Tuning a minibinder against an aphid MADF domain

This site poses a problem of mixed chemistry: aromatic and aliphatic side chains lie among lysines and arginines, so a binder has to cover greasy surface while accommodating the charges beside it. The target is a MADF domain-containing protein from Aphididae, possibly a single domain of it, and the binder is a helical miniprotein of 92 residues. All structures and outcomes here come from computational predictions assessed at the interface, not from measurement.

Target sequence: MKFIHLYEIHEVLWNTIVPEYKNKHARQIALEKICNEMAIENFGVNEAKAKINNMRSAYCQEVKKLIASKHSETGTDSIYKPTVPWFNLMDSFPKSHVI

Starting binder: SEEEEQREIDREIEELERLFEDLVEENENGEVDDEEFIERLAPLEFRVAMIFRRLIRRGELGSPSGRRLLRVFRRIERHYLRGERRLAEENQ

Computed backbone of the complex, before any changes:
Amino acid sequence: MKFIHLYEIHEVLWNTIVPEYKNKHARQIALEKICNEMAIENFGVNEAKAKINNMRSAYCQEVKKLIASKHSETGTDSIYKPTVPWFNLMDSFPKSHVI
Amino acid sequence: SEEEEQREIDREIEELERLFEDLVEENENGEVDDEEFIERLAPLEFRVAMIFRRLIRRGELGSPSGRRLLRVFRRIERHYLRGERRLAEENQ
Repeated sequence: MKFIHLYEIHEVLWNTIVPEYKNKHARQIALEKICNEMAIENFGVNEAKAKINNMRSAYCQEVKKLIASKHSETGTDSIYKPTVPWFNLMDSFPKSHVI
Repeated sequence: SEEEEQREIDREIEELERLFEDLVEENENGEVDDEEFIERLAPLEFRVAMIFRRLIRRGELGSPSGRRLLRVFRRIERHYLRGERRLAEENQ
């Protein structure tokens, strides 16, 4: 998905160890750049923020399902498989920026 | 080593708790408004989720570290929902 890829590029929005993470202006600039690259009518910074929130919610729900599956200790035959396509992409974020 | 990775996981959980608690205090003191609060909570929750995946891969979700992380996750999610509710009410 194009938005998730752009989000990954702008580390200030998700990487809590970069100094700019606490910088509201830097985050605003990154969001504006994403909107420009998306080039979708009526897709501005508020829409980008809403999409990030929706991604967080969907991701957290998938994590909750995984936790419920493993917490029962029933093994793999009852394992819920993640259905959100970008879920595996989110898993790659820390590895691509660890040096 | 496996023990060294476990200690790194525990240090990361502690760091996330500290960042979260500091952010909550900043918001309660008025230093960070609700909009910025929500913006800064999301990456913390992503990091929490990443540690969950590490613990699941290690078979350690039920460990003391896993239970601690679950409490942090639930707390962050609660504050996220309350923050969203406050923002929605302000914009009404």

The starting binder presents mainly its second helix. Its Pro43 lies against target Trp14 and Tyr21, its Phe46 against Tyr7, Arg56, Tyr59 and Met90, and its Phe52 against Val63 and Ile67. Glutamates early in that helix pair with target Arg27 and Lys49. Each variant is compared with the parent sequence, meaning the best design so far.

The first variant combines Glu15His, Ala42Ser and Met50Phe, and it is predicted to bind more tightly. The binder's Ser42 hydrogen-bonds to target Arg56, which alanine only rested against. Phe50 meets target Pro94 where methionine met Met90, and His15 grazes target Thr16, whereas glutamate had no steady partner. The new hydrogen bond is a plausible contributor, but the mutations arrive together and cannot be credited separately. All three enter the parent sequence.

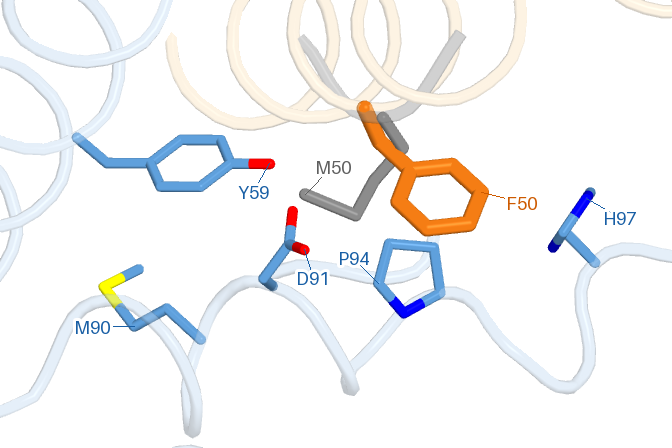
Met50Phe near target Tyr59, Met90, Asp91 and Pro94, with the old side chain in gray, the new one in orange and target residues in blue. Dashes in these pictures mark polar contacts in a single prediction; the text follows the consensus of the predictions, so the two can differ.

With Glu12Ala, Glu45Asp and Phe46Ile, predicted affinity holds level. Binder position 12 has no steady contact in either form, and Asp45 preserves the salt bridge to target Arg56. Ile46 stays against target Tyr59 and Met90 but gives up the ring's contacts with Trp14 and Phe93. A smaller hydrophobic residue seems tolerable there, at least in this company. The parent sequence stands.

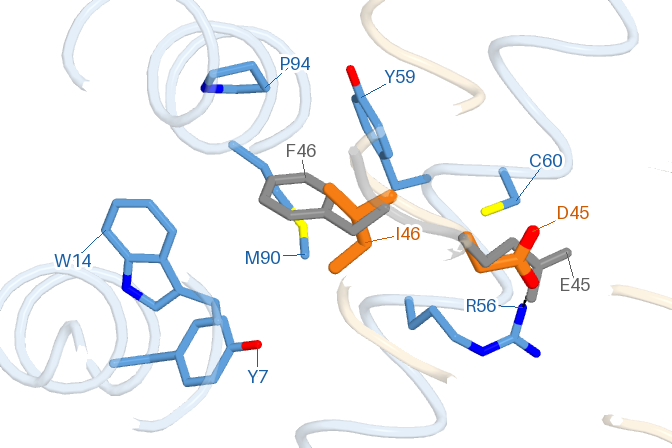
Phe46Ile and Glu45Asp with target Trp14, Arg56, Tyr59, Cys60 and Met90.

Phe50Ala leaves the modelled interface about as good as before. Alanine still touches target Pro94, and the binder's Arg47 recovers a hydrogen bond to target Thr16. The ring therefore appears to add little at this stage, which suggests that its bulk was not behind the first variant's gain. Phe50 stays in the parent sequence.

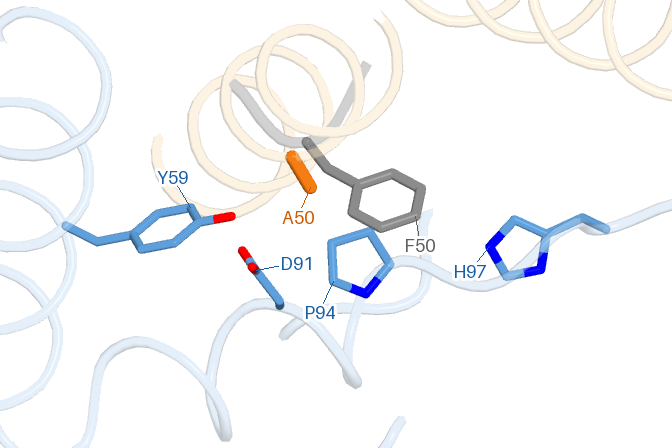
Phe50Ala beside target Tyr59, Asp91, Pro94 and His97.

Next comes Pro43Ile, in the binder's second helix, and predicted affinity rises. Isoleucine keeps proline's contacts with target Trp14 and Tyr21, though not with Thr16. The binder's Glu39 switches from target Arg27 and Lys49 to Arg56, and its Glu35 lets go of Lys49. A branched hydrocarbon may fit the two aromatic rings better, and replacing proline also restores a backbone amide to the helix. The mutation is carried forward.

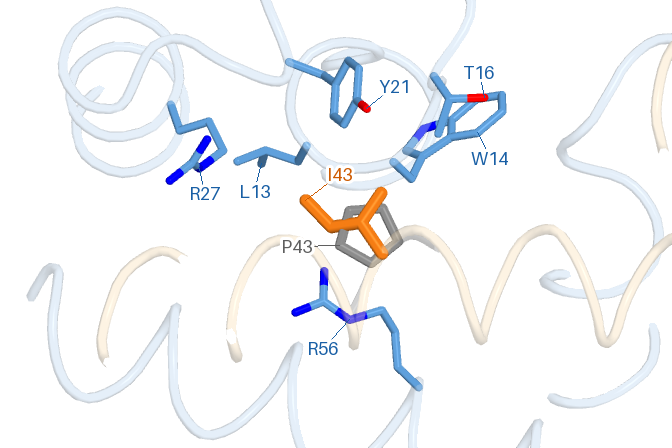
Pro43Ile among target Leu13, Trp14, Thr16, Tyr21 and Arg56.

Arg11His, in the binder's first helix, makes no appreciable difference to predicted binding. Neither side chain holds a steady contact with the target, so the interface has little reason to respond. Arg11 is retained.

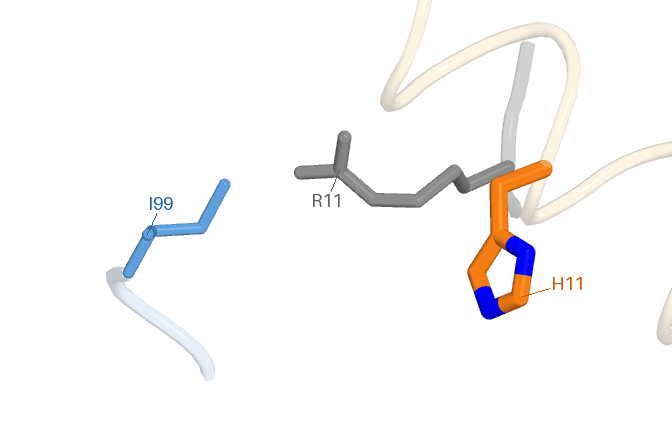
Arg11His and target Ile99.

After His15Phe, predicted affinity is again unchanged. The binder's histidine, by now hydrogen-bonded to target Thr16, gives way to a ring that leans on Thr16 and Ile17. Polar and nonpolar contact seem to be an even exchange along this target loop, and the parent sequence keeps His15.

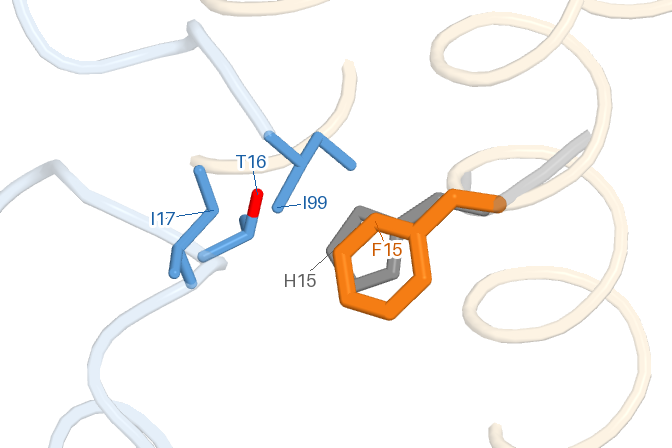
His15Phe near target Thr16, Ile17 and Ile99.

When Glu36Asp is paired with Ala49Lys, the modelled interface deteriorates. The binder's Asp36 keeps glutamate's contact with target Lys24 and its salt bridge to Arg27. The new lysine meets the same target residues as alanine did, Tyr59, Cys60 and Val63, while the binder's Glu39 moves from Arg56 to Arg27 and its Phe73 loses Lys64. Placing a charge on that largely nonpolar patch is a likely cost, although the pairing prevents a firm assignment. Both mutations are dropped.

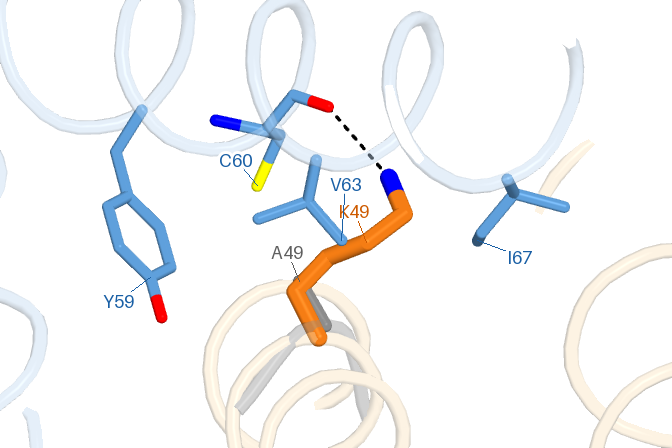
Ala49Lys facing target Tyr59, Cys60, Val63 and Ile67.

A variant carrying Ala49Met, Phe50Tyr and Leu61Glu is predicted to bind about as well as the parent sequence. Met49 covers alanine's patch and extends to target Lys64. Tyr50 leaves target Pro94 and hydrogen-bonds to the backbone of Phe93, while Glu61, in a binder loop, trades contact with target Ile67 for a salt bridge to Lys70. Room for methionine hints that charge, more than length, was lysine's difficulty at position 49, though effects could be cancelling here. Nothing is adopted.

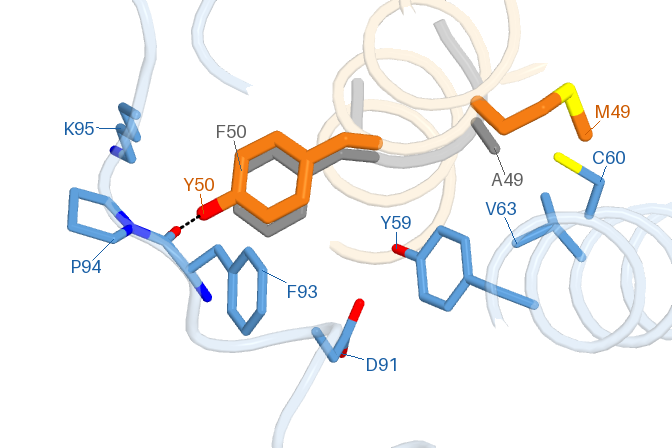
Phe50Tyr and Ala49Met with target Tyr59, Cys60, Val63, Asp91, Phe93 and Pro94.

Leu19Phe gives a binder that is predicted to bind more weakly. From the first helix, leucine touches both target Thr16 and Tyr21, but phenylalanine keeps only Thr16. Farther away, the binder's Ile56 slips off target Leu66. The flat ring may be unable to settle where the branched side chain does, and leucine remains.

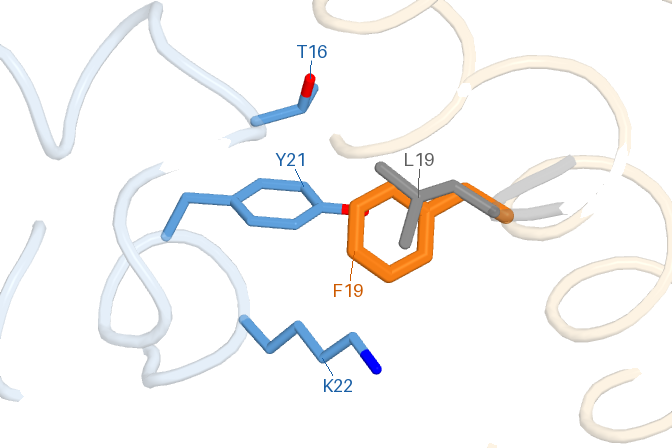
Leu19Phe beside target Thr16, Tyr21 and Lys22.

With Leu19Met, predicted affinity also falls. Methionine only brushes target Thr16, Tyr21 and Lys22. The binder's Arg40 gains contact with Tyr21 and its Glu45 pairs with target Lys64, but these evidently do not compensate. Since both an aromatic ring and a flexible chain fall short, position 19 seems to depend on leucine's shape as well as its hydrophobicity. The parent sequence is unchanged.

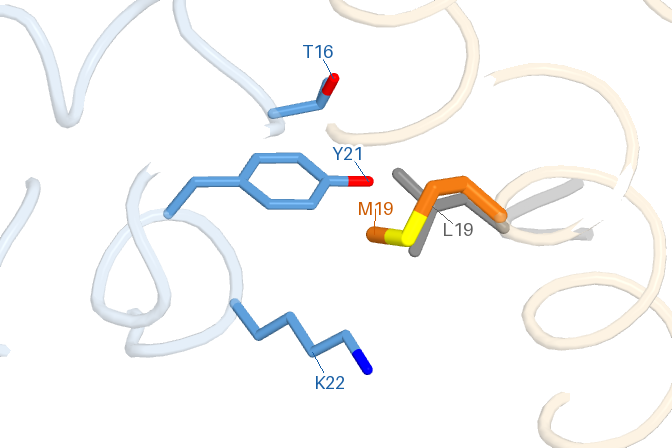
Leu19Met beside target Thr16, Tyr21 and Lys22.

Ile43Ala makes the modelled interface deteriorate sharply. Alanine still reaches target Tyr21 but loses Trp14. Elsewhere, the binder's Glu39 returns from target Arg56 to Arg27, its Glu35 regains Lys49, and its contacts with Cys60 from Ala49 and Leu66 from Ile56 disappear. Alanine is an excellent helix former, so this result argues that isoleucine's value lies in filling the space beside the aromatic pair, beyond simply removing proline. Ile43 stays.

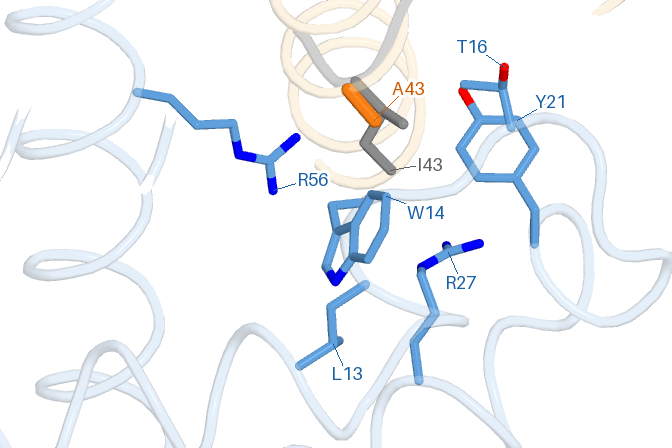
Ile43Ala among target Leu13, Trp14, Thr16, Tyr21 and Arg56.

For Glu39Asp, predicted binding is essentially the same. The shorter binder acid pairs with target Lys49 in place of Arg56. With several basic target residues nearby, one salt bridge can apparently stand in for another. The parent sequence keeps glutamate.

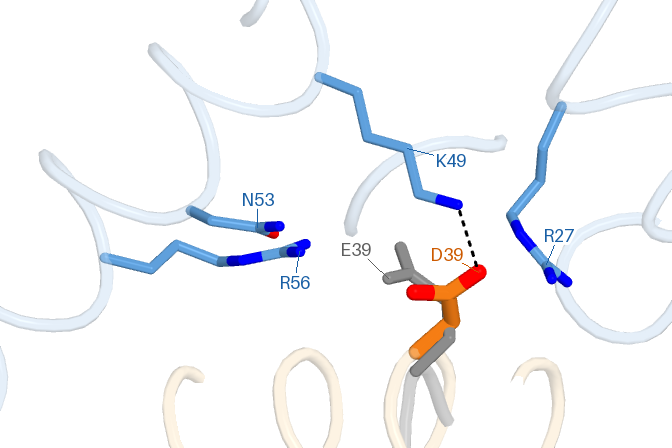
Glu39Asp near target Arg27, Lys49, Asn53 and Arg56.

Glu39Thr, Ile43Tyr and Leu61Ile together leave predicted affinity where it was. The binder's Tyr43 keeps target Trp14 and Tyr21, adds Leu13, Arg27 and Arg56, and hydrogen-bonds to the Leu13 backbone. Thr39 forfeits the Arg56 salt bridge and scarcely reaches Arg27, while Ile61 holds target Ile67 and exchanges Lys70 for His71. The binder's Leu19 also loses Thr16. Position 43 can evidently house a large ring, but any benefit may be offset by these losses. None of the mutations is kept.

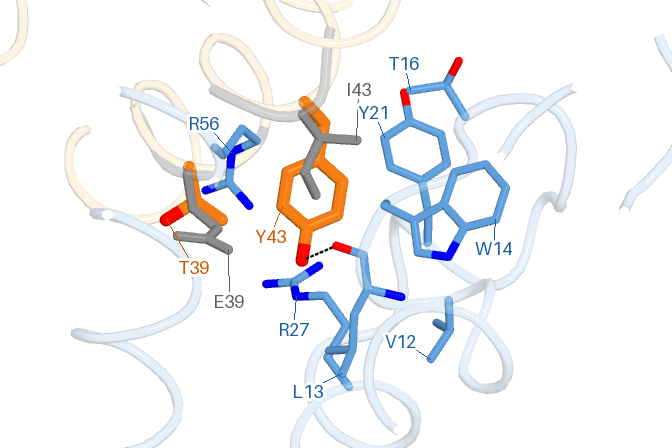
Ile43Tyr and Glu39Thr with target Leu13, Trp14, Tyr21, Arg27 and Arg56.

The combination of Leu19Tyr and Phe46Ala is predicted to bind more weakly. The binder's Tyr19 hydrogen-bonds to the backbone of target Thr16 and touches Ile17, but loses Tyr21. Ala46 retains only target Arg56, abandoning Trp14, Tyr59, Met90 and Phe93. Either mutation could be responsible, since other replacements of Leu19 are unfavorable and alanine leaves a hydrophobic surface uncovered. Both are discarded.

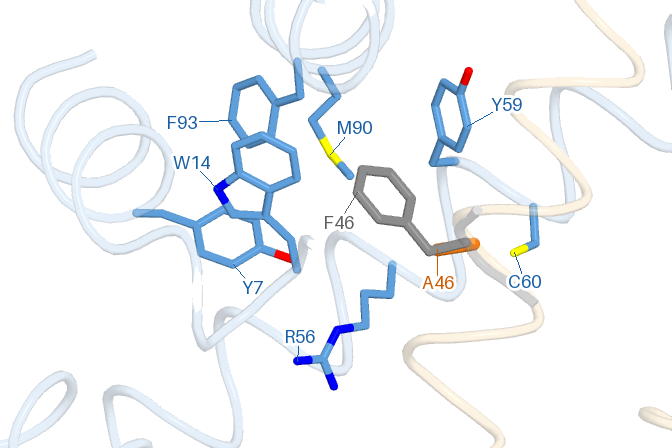
Phe46Ala facing target Trp14, Arg56, Tyr59, Met90 and Phe93.

With Arg47Asn, predicted affinity rises substantially. The binder's arginine lay against target Pro94, whereas asparagine hydrogen-bonds to the backbone of Trp14 and rests on Thr16. The neighboring binder rings respond, with Phe46 reaching target Tyr7 and Phe50 reaching Trp14 and Tyr59, although contacts with Cys60, Leu66 and Asp91 lapse from other binder side chains, Phe50 included. A short neutral amide suits an exposed loop backbone, and removing the long arginine may let the hydrophobic residues sit closer. Asn47 joins the parent sequence.

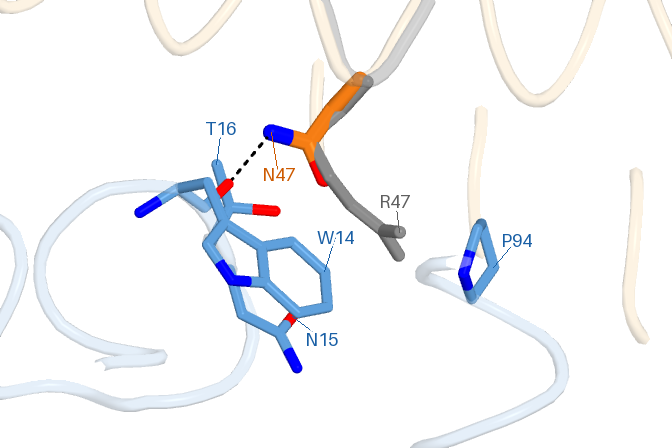
Arg47Asn beside target Trp14, Asn15, Thr16 and Pro94.

Phe52Leu has no clear effect on predicted binding. Phenylalanine lies against target Ile67, while leucine makes only glancing contact with Val63 and Ile67. Small gains and losses elsewhere, including the binder's Phe50 leaving target Trp14, appear to balance. The ring at position 52 seems dispensable, but with no gain from replacing it, Phe52 remains.

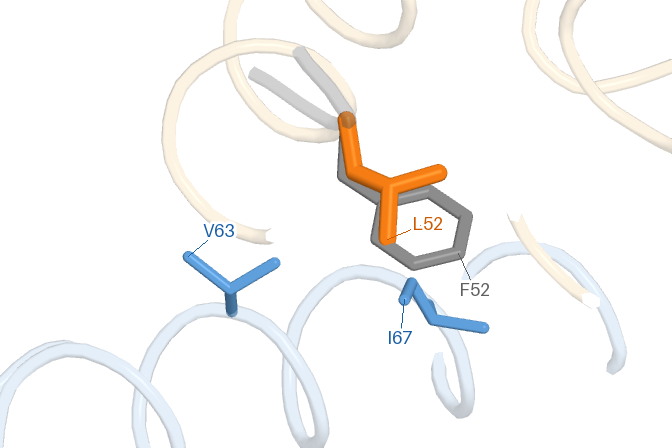
Phe52Leu opposite target Val63 and Ile67.

Combining Glu45Arg with Phe46Leu improves the modelled interface. The binder's Glu45 was touching target Cys60, with no salt bridge left to Arg56; arginine keeps Cys60 and adds a hydrogen bond to Ser57. Leu46 holds only target Tyr59, giving up Tyr7, Trp14, Arg56, Met90 and Phe93. Meanwhile the binder's Phe50 picks up Met90 and its Glu35 regains target Lys49. The new hydrogen bond and redistributed packing may outweigh the lost ring contacts, but neither mutation is tested alone. Both are carried forward.

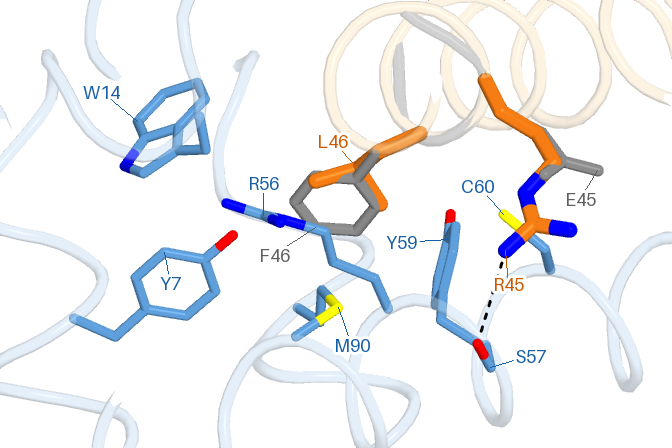
Phe46Leu and Glu45Arg with target Trp14, Arg56, Ser57, Tyr59, Cys60 and Met90.

Under Glu39Tyr and Phe50Leu, predicted affinity falls. The binder's Tyr39 leans on target Arg27 in place of the salt bridge to Arg56. Leu50 keeps target Tyr59, Phe93 and Pro94 but loses Trp14 and Met90. The binder's Glu35 also parts from target Lys49, and its Asn47 from Thr16. Phe50 may matter more now that position 46 is smaller, though the lost salt bridges offer another explanation. The parent sequence is retained.

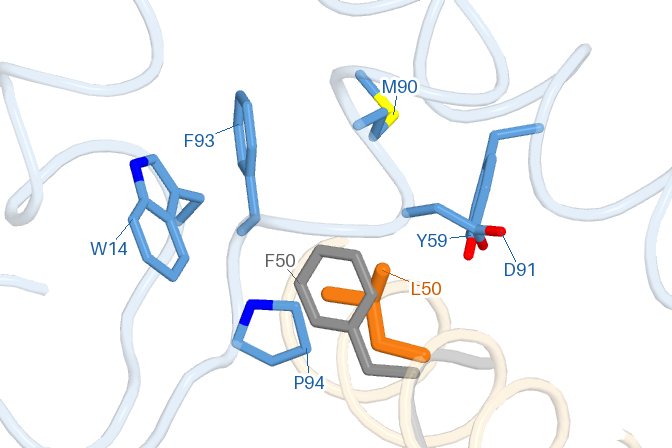
Phe50Leu among target Trp14, Tyr59, Met90, Phe93 and Pro94.

The best design overall carries Glu15His, Ala42Ser, Pro43Ile, Glu45Arg, Phe46Leu, Arg47Asn and Met50Phe. It is predicted to bind much more tightly than the starting binder, and its interface is modelled with confidence.

Final binder: SEEEEQREIDREIEHLERLFEDLVEENENGEVDDEEFIERLSILRLNVAFIFRRLIRRGELGSPSGRRLLRVFRRIERHYLRGERRLAEENQ

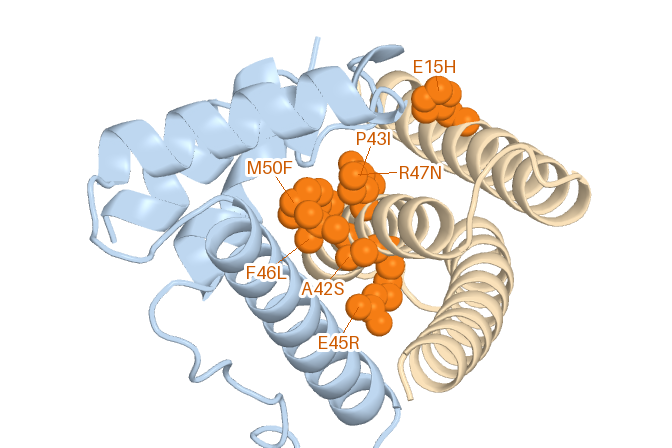
The final complex, with the target in pale blue, the binder in pale orange and side chains that differ from the start as orange spheres.

The predictions favor a binder that holds the target's Trp14 to Tyr21 region closely. The clearest preferences are a substantial hydrophobic side chain such as isoleucine at binder position 43, against target Trp14 and Tyr21; asparagine at 47, bonded to the Trp14 backbone; and leucine at 19, against Thr16 and Tyr21. Beside these, binder Leu46 and Phe50 share the hydrophobic surface around target Tyr59 and Met90, although the ring at 50 was dispensable while Phe46 and Arg47 were present. Binder Ser42 and Arg45 supply hydrogen bonds to target Arg56 and Ser57, with support only from combined mutations. Binder acids at 35, 36 and 39 meet the target's basic residues, and binder positions 11, 15, 52 and 61 tolerate the replacements tried.

The predictions disfavor shrinking binder position 43 to alanine or replacing Leu19 with a ring or methionine. Less certainly, because each came with another mutation, they argue against lysine at 49, alanine at 46, and giving up the acid at 39 together with the ring at 50.